Fitting an antibody to a Cro/CI family regulator

How do you grip a surface where acidic and basic side chains sit close together, mixed with amides and a few aromatic rings? A charge that suits one neighbour may repel the next, and burying a polar group means stripping away its water. That is the problem posed by this mostly helical site on a Cro/CI family transcriptional regulator from Pseudomonadaceae.

The target sequence: MQSCAIGERLREERERFGWNQEELGQLGGVNRNTQGKYEKGDRSPDAAYLAALAEKGVDVLYVLTGERKPQAPGDISAEETQLVTRYRRMSAEARVTIDSVSEALASFNK

The starting binder, an antibody Fv: VH: EVTLKESGPALVKPTQTLTLTCTFSGFSLTTIRIKVGWIRQPPGKALEWLANINHEDKKFYNPSLKNRLTISKDTSKNQVVLTMTNMDPVDTATYYCARVRSRGLDVWGQGTMVTVSS VL: DIQMTQSPSSLSASVGDRVTITCLASEDLDKDLAWYQQKPGKAPKLLIYAASKLQSGVPSRFSGSGSGTDYTLTISSLQPEDFATYYCQQYNTNVLTFGGGTKVEIK

Structure prediction before any mutation:
Amino acid sequence: MQSCAIGERLREERERFGWNQEELGQLGGVNRNTQGKYEKGDRSPDAAYLAALAEKGVDVLYVLTGERKPQAPGDISAEETQLVTRYRRMSAEARVTIDSVSEALASFNK
Amino acid sequence: EVTLKESGPALVKPTQTLTLTCTFSGFSLTTIRIKVGWIRQPPGKALEWLANINHEDKKFYNPSLKNRLTISKDTSKNQVVLTMTNMDPVDTATYYCARVRSRGLDVWGQGTMVTVSS
Amino acid sequence: DIQMTQSPSSLSASVGDRVTITCLASEDLDKDLAWYQQKPGKAPKLLIYAASKLQSGVPSRFSGSGSGTDYTLTISSLQPEDFATYYCQQYNTNVLTFGGGTKVEIK
């Protein structure tokens, strides 16, 4: 019963990342057949598998529990969302620059 | 708007190497959900998948043709290149590039006809 | 390789007919199956993905069903613009394979 819900959420995450079962299996160190069994709930993934998926950005806490982290208190605007989207597309070097500039500007009220 | 366009020679002689370029716009091959693939179709015949390449430069080939195929990308130019060696008249086909996602081949180029003949 | 067997290879139908095309896979696809429509001289167009989900802009008369190895494309009431060749294609593995196609002709 818990394995079925885990399997369904695992498939949900796989589809969110655009992977097929062979690709996700390879990321987790299992073959396509085993990946299929995980998604159907016929077999439970182990910790090593889940750790590997987490390294690739899979929300393994959601896979295990069904709960995603709530957003921070307060709504963010469409303008703020665009800013976050641009930040996520930046290189690590560019992000350091944006962090510095935004911190400085936030310290100076007009 | 997402578009892909194939370019390359219309005529190739037997034994020569075919090089095809797919130039695309409206998306980037830097996103983990997206691959670009090549498919061919001989006149009057079924579709045949050739190769895919993803954002990590991982390459996937049709096993029956993998000794003849090389796929590569140039993400700065939004291009994917397919090379097919030792062309034969049976390789005469329309060649398509397409965007590959978890939902299959959702956007296709218009295709380019390649004839292999003396 | 997962082999895809598509049937029939061709059929003749009239405007308004219900048309059913089948696709059998040699292995379980777990619904990682797409259907494409191709008109003469044109590139294929994605109709159905995930066995049953309609691609944006595709008329509701198209539907897909199936699971495991057996999949079906249905056109509930054939229209003049639906005369084309239809292909199934699996994407469960890294080696993509197509069915042989079904040509739907007017009669």

All structures and binding outcomes here are computed, not measured. Numbering runs sequentially along each chain, and antibody residues are marked heavy or light. Each variant is compared with the template, the best design so far.

Problem: What does an extra methyl group do in heavy S102T?

Solution: Predicted affinity is essentially unchanged, and the template keeps serine. Heavy Ser102 rests against target Gly18. Threonine also reaches target Glu15, but the added contact brings no evident benefit.

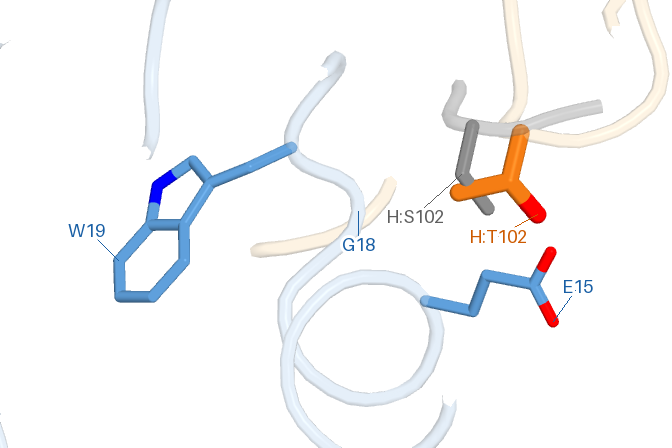
Heavy S102T, with the old side chain in gray, the new one in orange, and target Glu15, Gly18 and Trp19 in blue. These views use one predicted model apiece and draw its polar contacts as dashes; the discussion ignores those that don't recur across predictions.

Problem: How does the light D32T/N94H variant fare?

Solution: Its predicted affinity is far lower. In the template, light Asp32 forms salt bridges with target Arg11 and Arg14, while light Asn94 hydrogen-bonds to target Asn20 and Glu22. The variant cannot be placed reliably on the target, so its contacts are unknown. Losing the charge, the amide or both could be responsible.

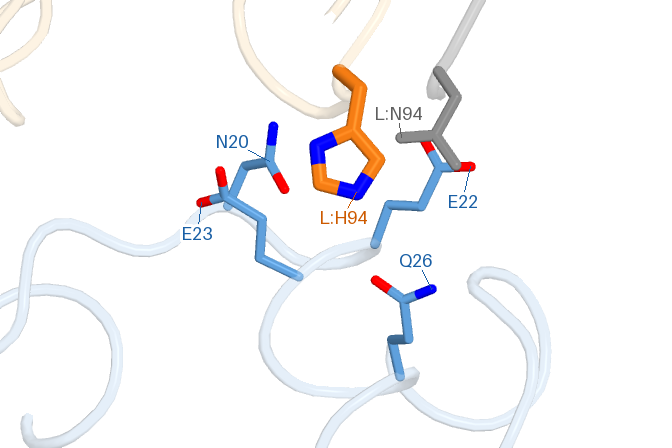
Light N94H beside target Asn20, Glu22, Glu23 and Gln26.

Problem: What happens when light D30Y trades an acid for an aromatic ring?

Solution: Predicted affinity is higher, and this variant becomes the template. Light Asp30 makes a salt bridge with target Arg11 and a hydrogen bond to target Gln21, but sits near the like charge of target Glu39. Tyrosine keeps a backbone hydrogen bond to Arg11 and lies against target Gln21, Gly36 and Lys40. Glycine probably leaves room on the helix for a ring, and this packing, with relief from repulsion, may outweigh the lost salt bridge.

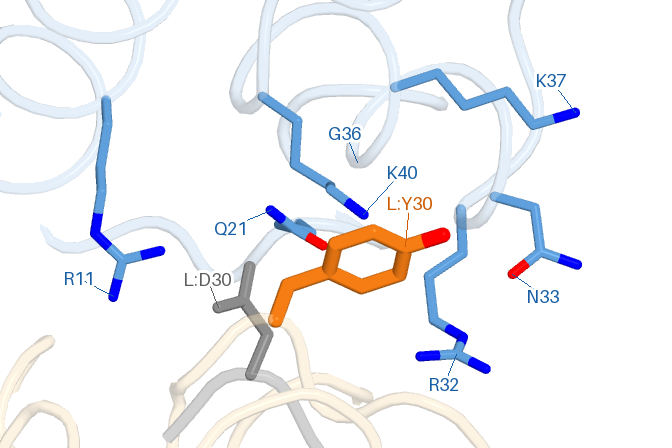
Light D30Y among target Arg11, Gln21, Gly36 and Lys40.

Problem: Can neutral side chains stand in for charges in heavy K35Y/light E27Q?

Solution: The pair lowers predicted affinity. Two salt bridges, heavy Lys35 to target Glu23 and light Glu27 to target Arg32, become hydrogen bonds to the same partners. Charge pairing seems to matter in at least one of these places.

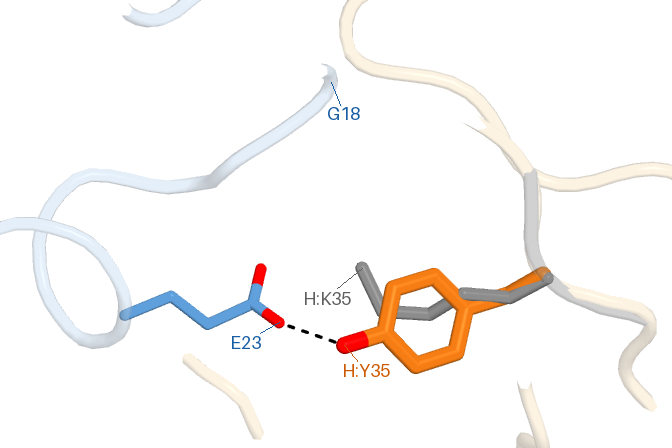
Heavy K35Y with target Gly18 and Glu23.

Problem: What comes of heavy S102L/light Y30H?

Solution: Predicted affinity is lower. In the current template, heavy Ser102 hydrogen-bonds to the backbone of target Glu15, a residue that leucine only grazes. Light His30 keeps the same partners as tyrosine, with a smaller, more polar ring. Either substitution could account for the loss.

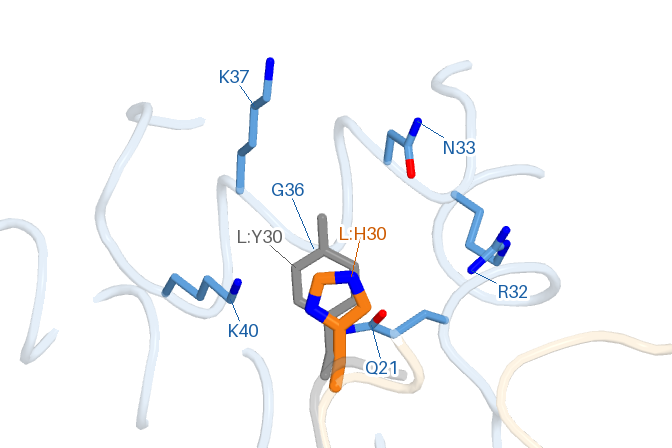
Light Y30H near target Gln21, Gly36 and Lys40.

Problem: How does the interface respond to heavy I32Y/light T93S?

Solution: The result is lower predicted affinity. Heavy Ile32 touches target Glu79 and Gln82, whereas tyrosine meets target Phe17. Light Ser93 preserves threonine's contacts with target Asn20 and Arg32, but light Asp28 loses its backbone hydrogen bond to Arg32. That indirect loss may contribute, though it cannot be assigned to either substitution.

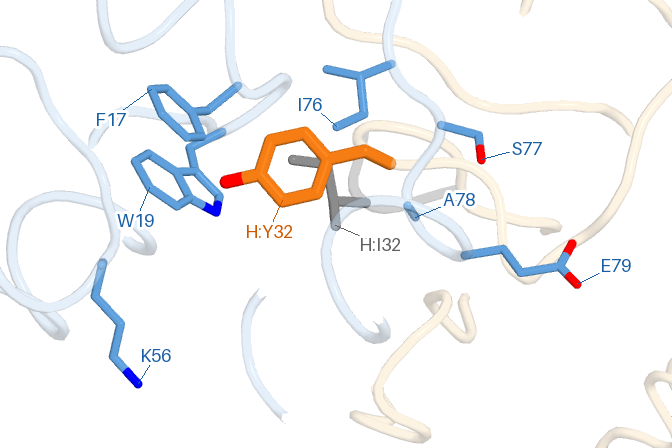
Heavy I32Y with target Phe17, Trp19 and Glu79.

Problem: What if two tyrosines become small polar residues, as in light Y30T/Y91N?

Solution: Predicted affinity falls. Light Thr30 hydrogen-bonds to target Gln21 and still touches target Lys40, but no longer covers target Gly36. Light residue 91 hardly reaches target Asn20 in either form. The contacts point toward the missing ring at light position 30, although this pair does not isolate it.

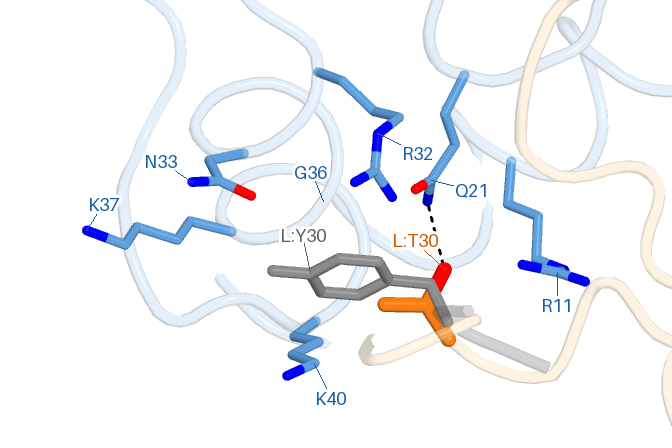
Light Y30T alongside target Arg11, Gln21, Gly36 and Lys40.

Problem: Do the conservative substitutions heavy I32L/K35R make a difference?

Solution: They give lower predicted affinity. Heavy Leu32 leans on target Phe17 and Trp19 in place of target Glu79 and Gln82, and heavy Arg35 retains the salt bridge to target Glu23. These contacts offer no clear explanation.

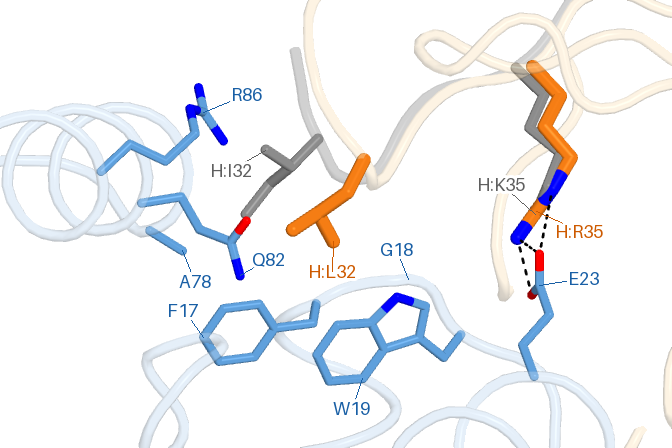
Heavy I32L/K35R with target Phe17, Trp19, Glu23 and Gln82.

Problem: What is the effect of adding two acids with heavy T31D/light A50E?

Solution: Predicted affinity rises, and both substitutions join the template. Light Glu50 settles against target Arg11, which alanine scarcely reaches, while heavy Asp31 gives up threonine's contact with target Glu79. An acid plausibly suits the arginine, despite the nearby target Glu15.

Contacts also shift elsewhere. Heavy Lys35 gains a hydrogen bond to the backbone of target Gly18, heavy Phe60 meets target Glu23, and light Tyr30 hydrogen-bonds to target Asn33. Light Asp32 loses its salt bridge to target Arg14 but escapes the like charge of Glu15. The gain may reflect this whole rearrangement.

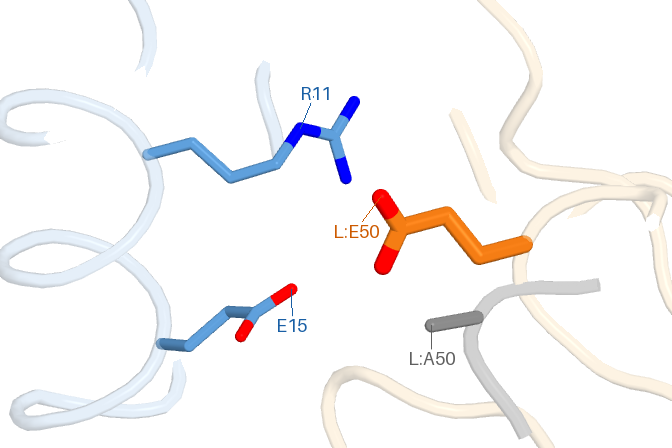
Light A50E with target Arg11 and Glu15.

Problem: How does an amide compare with the ring in light Y30N?

Solution: Predicted affinity is much lower. Light Tyr30 spans target Asn33, Gly36 and Lys40, while asparagine touches only target Gln21. Light Asn92 also loses its backbone hydrogen bond with target Glu22. Salt bridges gained from light Asp28 to target Lys40 and light Asp32 to target Arg14 apparently cannot compensate, which suggests that the ring's packing matters greatly.

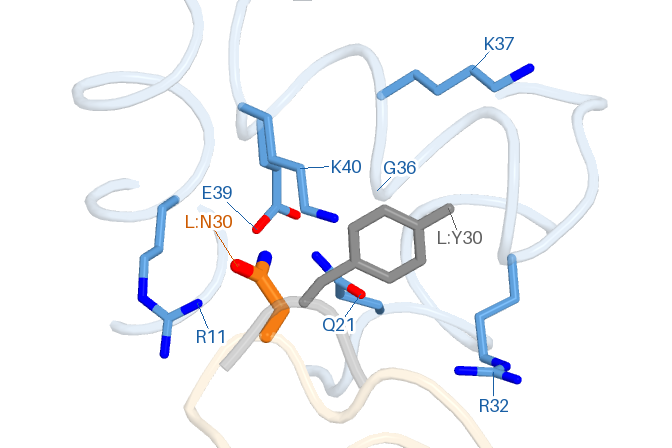
Light Y30N amid target Gln21, Gly36 and Lys40.

Problem: What does a long, positive side chain do in heavy S102K?

Solution: It lowers predicted affinity. Serine sits against target Glu15, but lysine finds no lasting partner. Neighbouring heavy Arg103 gains a hydrogen bond to the backbone of target Trp19, yet also approaches target Arg14. Lost packing and repulsion between the arginines may both contribute.

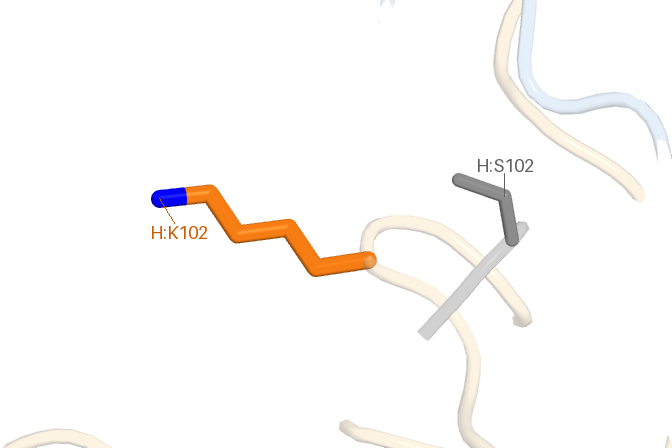
Heavy S102K, with the old binder laid onto the new pose and no target residue near enough to draw.

Problem: Where does heavy E56Y/K58R leave the design?

Solution: Predicted affinity ends up lower. Heavy Lys58 forms a salt bridge with target Glu23, which arginine merely brushes. Heavy Glu56 has no stable contact, and tyrosine adds only a glancing one with target Phe17. The broken salt bridge is the likelier cause, though it is not tested alone.

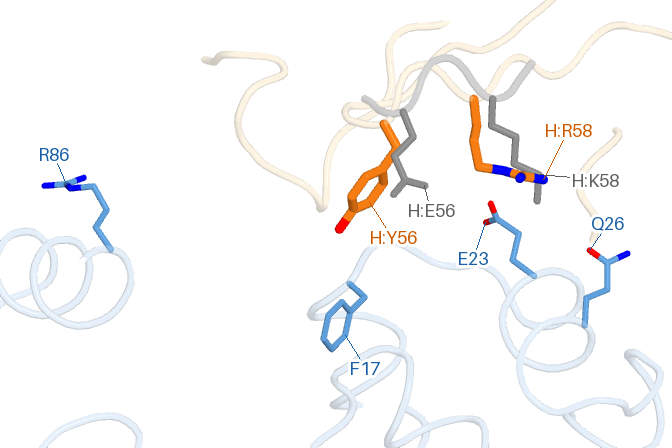
Heavy E56Y/K58R near target Phe17, Glu23, Gln26 and Arg86.

Problem: What follows from heavy I32K/light L29V?

Solution: This variant has higher predicted affinity and takes over as the template. Heavy Lys32 lies against target Phe17, as isoleucine does in the preceding template. Light Val29 just reaches target Arg32, where leucine has no consistent contact. Such small differences do not explain the gain or show which substitution supplies it.

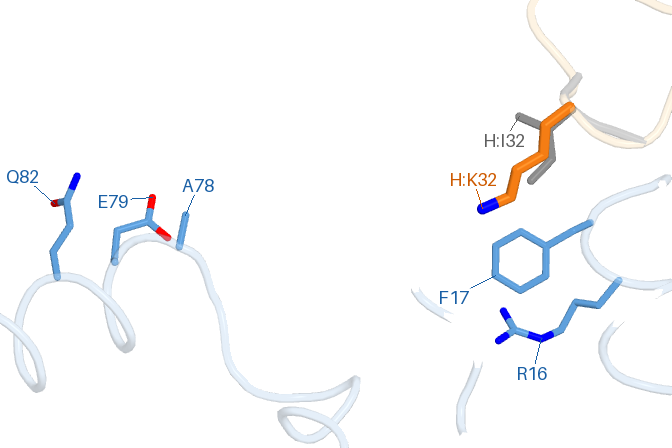
Heavy I32K with target Arg16, Phe17, Glu79 and Gln82.

Problem: What changes when light Y30F removes a hydroxyl group?

Solution: Predicted affinity stays about level, so tyrosine remains. Phenylalanine loses the hydrogen bond to target Asn33 but still covers target Asn33, Gly36 and Lys40. The ring appears to do most of the work.

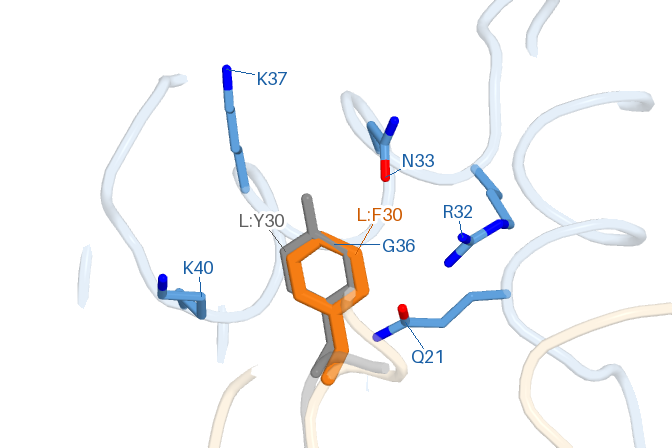
Light Y30F beside target Asn33, Gly36 and Lys40.

Problem: How does the site take to the large ring of light N92W?

Solution: Predicted affinity drops sharply. Light Asn92 hydrogen-bonds to target Gln21 and Arg32 and pairs backbone to backbone with target Glu22. Tryptophan yields no dependable model of the complex, perhaps because its bulk disrupts this polar network.

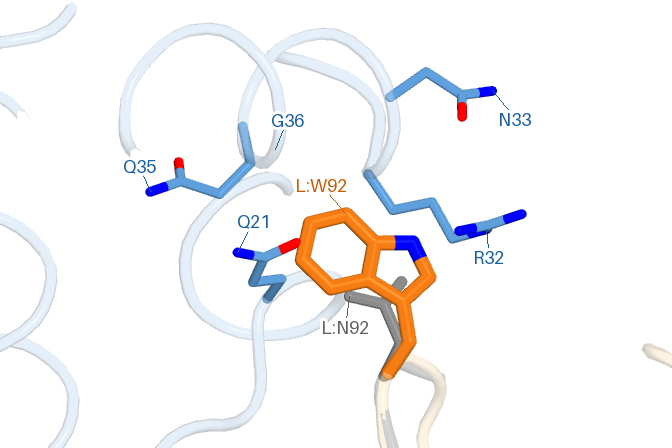
Light N92W laid onto the earlier design's pose, with target Gln21, Arg32 and Asn33.

The best design overall carries heavy T31D/I32K and light L29V/D30Y/A50E. Its interface is confidently modelled, and its predicted affinity is far higher than that of the starting binder.

Its sequence: VH: EVTLKESGPALVKPTQTLTLTCTFSGFSLTDKRIKVGWIRQPPGKALEWLANINHEDKKFYNPSLKNRLTISKDTSKNQVVLTMTNMDPVDTATYYCARVRSRGLDVWGQGTMVTVSS VL: DIQMTQSPSSLSASVGDRVTITCLASEDVYKDLAWYQQKPGKAPKLLIYEASKLQSGVPSRFSGSGSGTDYTLTISSLQPEDFATYYCQQYNTNVLTFGGGTKVEIK

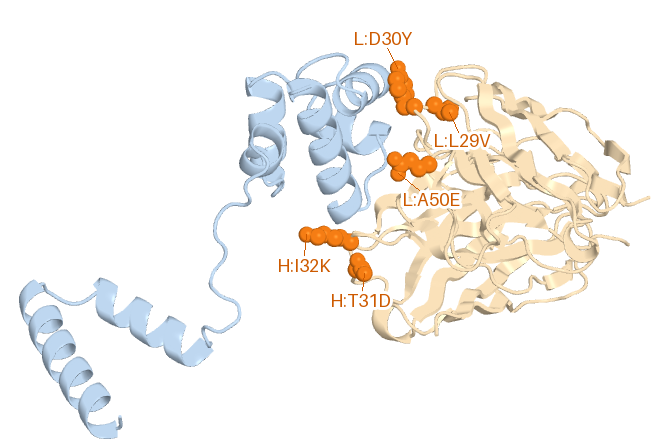
The final complex, with the target in pale blue, the binder in pale orange, and side chains that differ from the start as orange spheres.

Against this target, the predictions favor a six-membered aromatic ring, tyrosine or phenylalanine, at light position 30, lying across target Asn33, Gly36 and Lys40. They also favor keeping the compact polar run of light Asn92, Thr93 and Asn94, which hydrogen-bonds to target Asn20, Gln21, Glu22 and Arg32.

Around that core, the preferred design matches charges: heavy Lys35 and Lys58 face target Glu23, light Glu27 faces target Arg32, and light Glu50 faces target Arg11. Heavy Lys32 rests on target Phe17. Support for these choices comes from paired substitutions, so each is less certain. At heavy position 102, the models prefer a small serine or threonine beside target Glu15.

The predictions argue against a small polar residue at light position 30, tryptophan at light position 92, a long side chain at heavy position 102, replacing light Asp32 and Asn94 together, and giving up the salt bridges to target Glu23 and Arg32.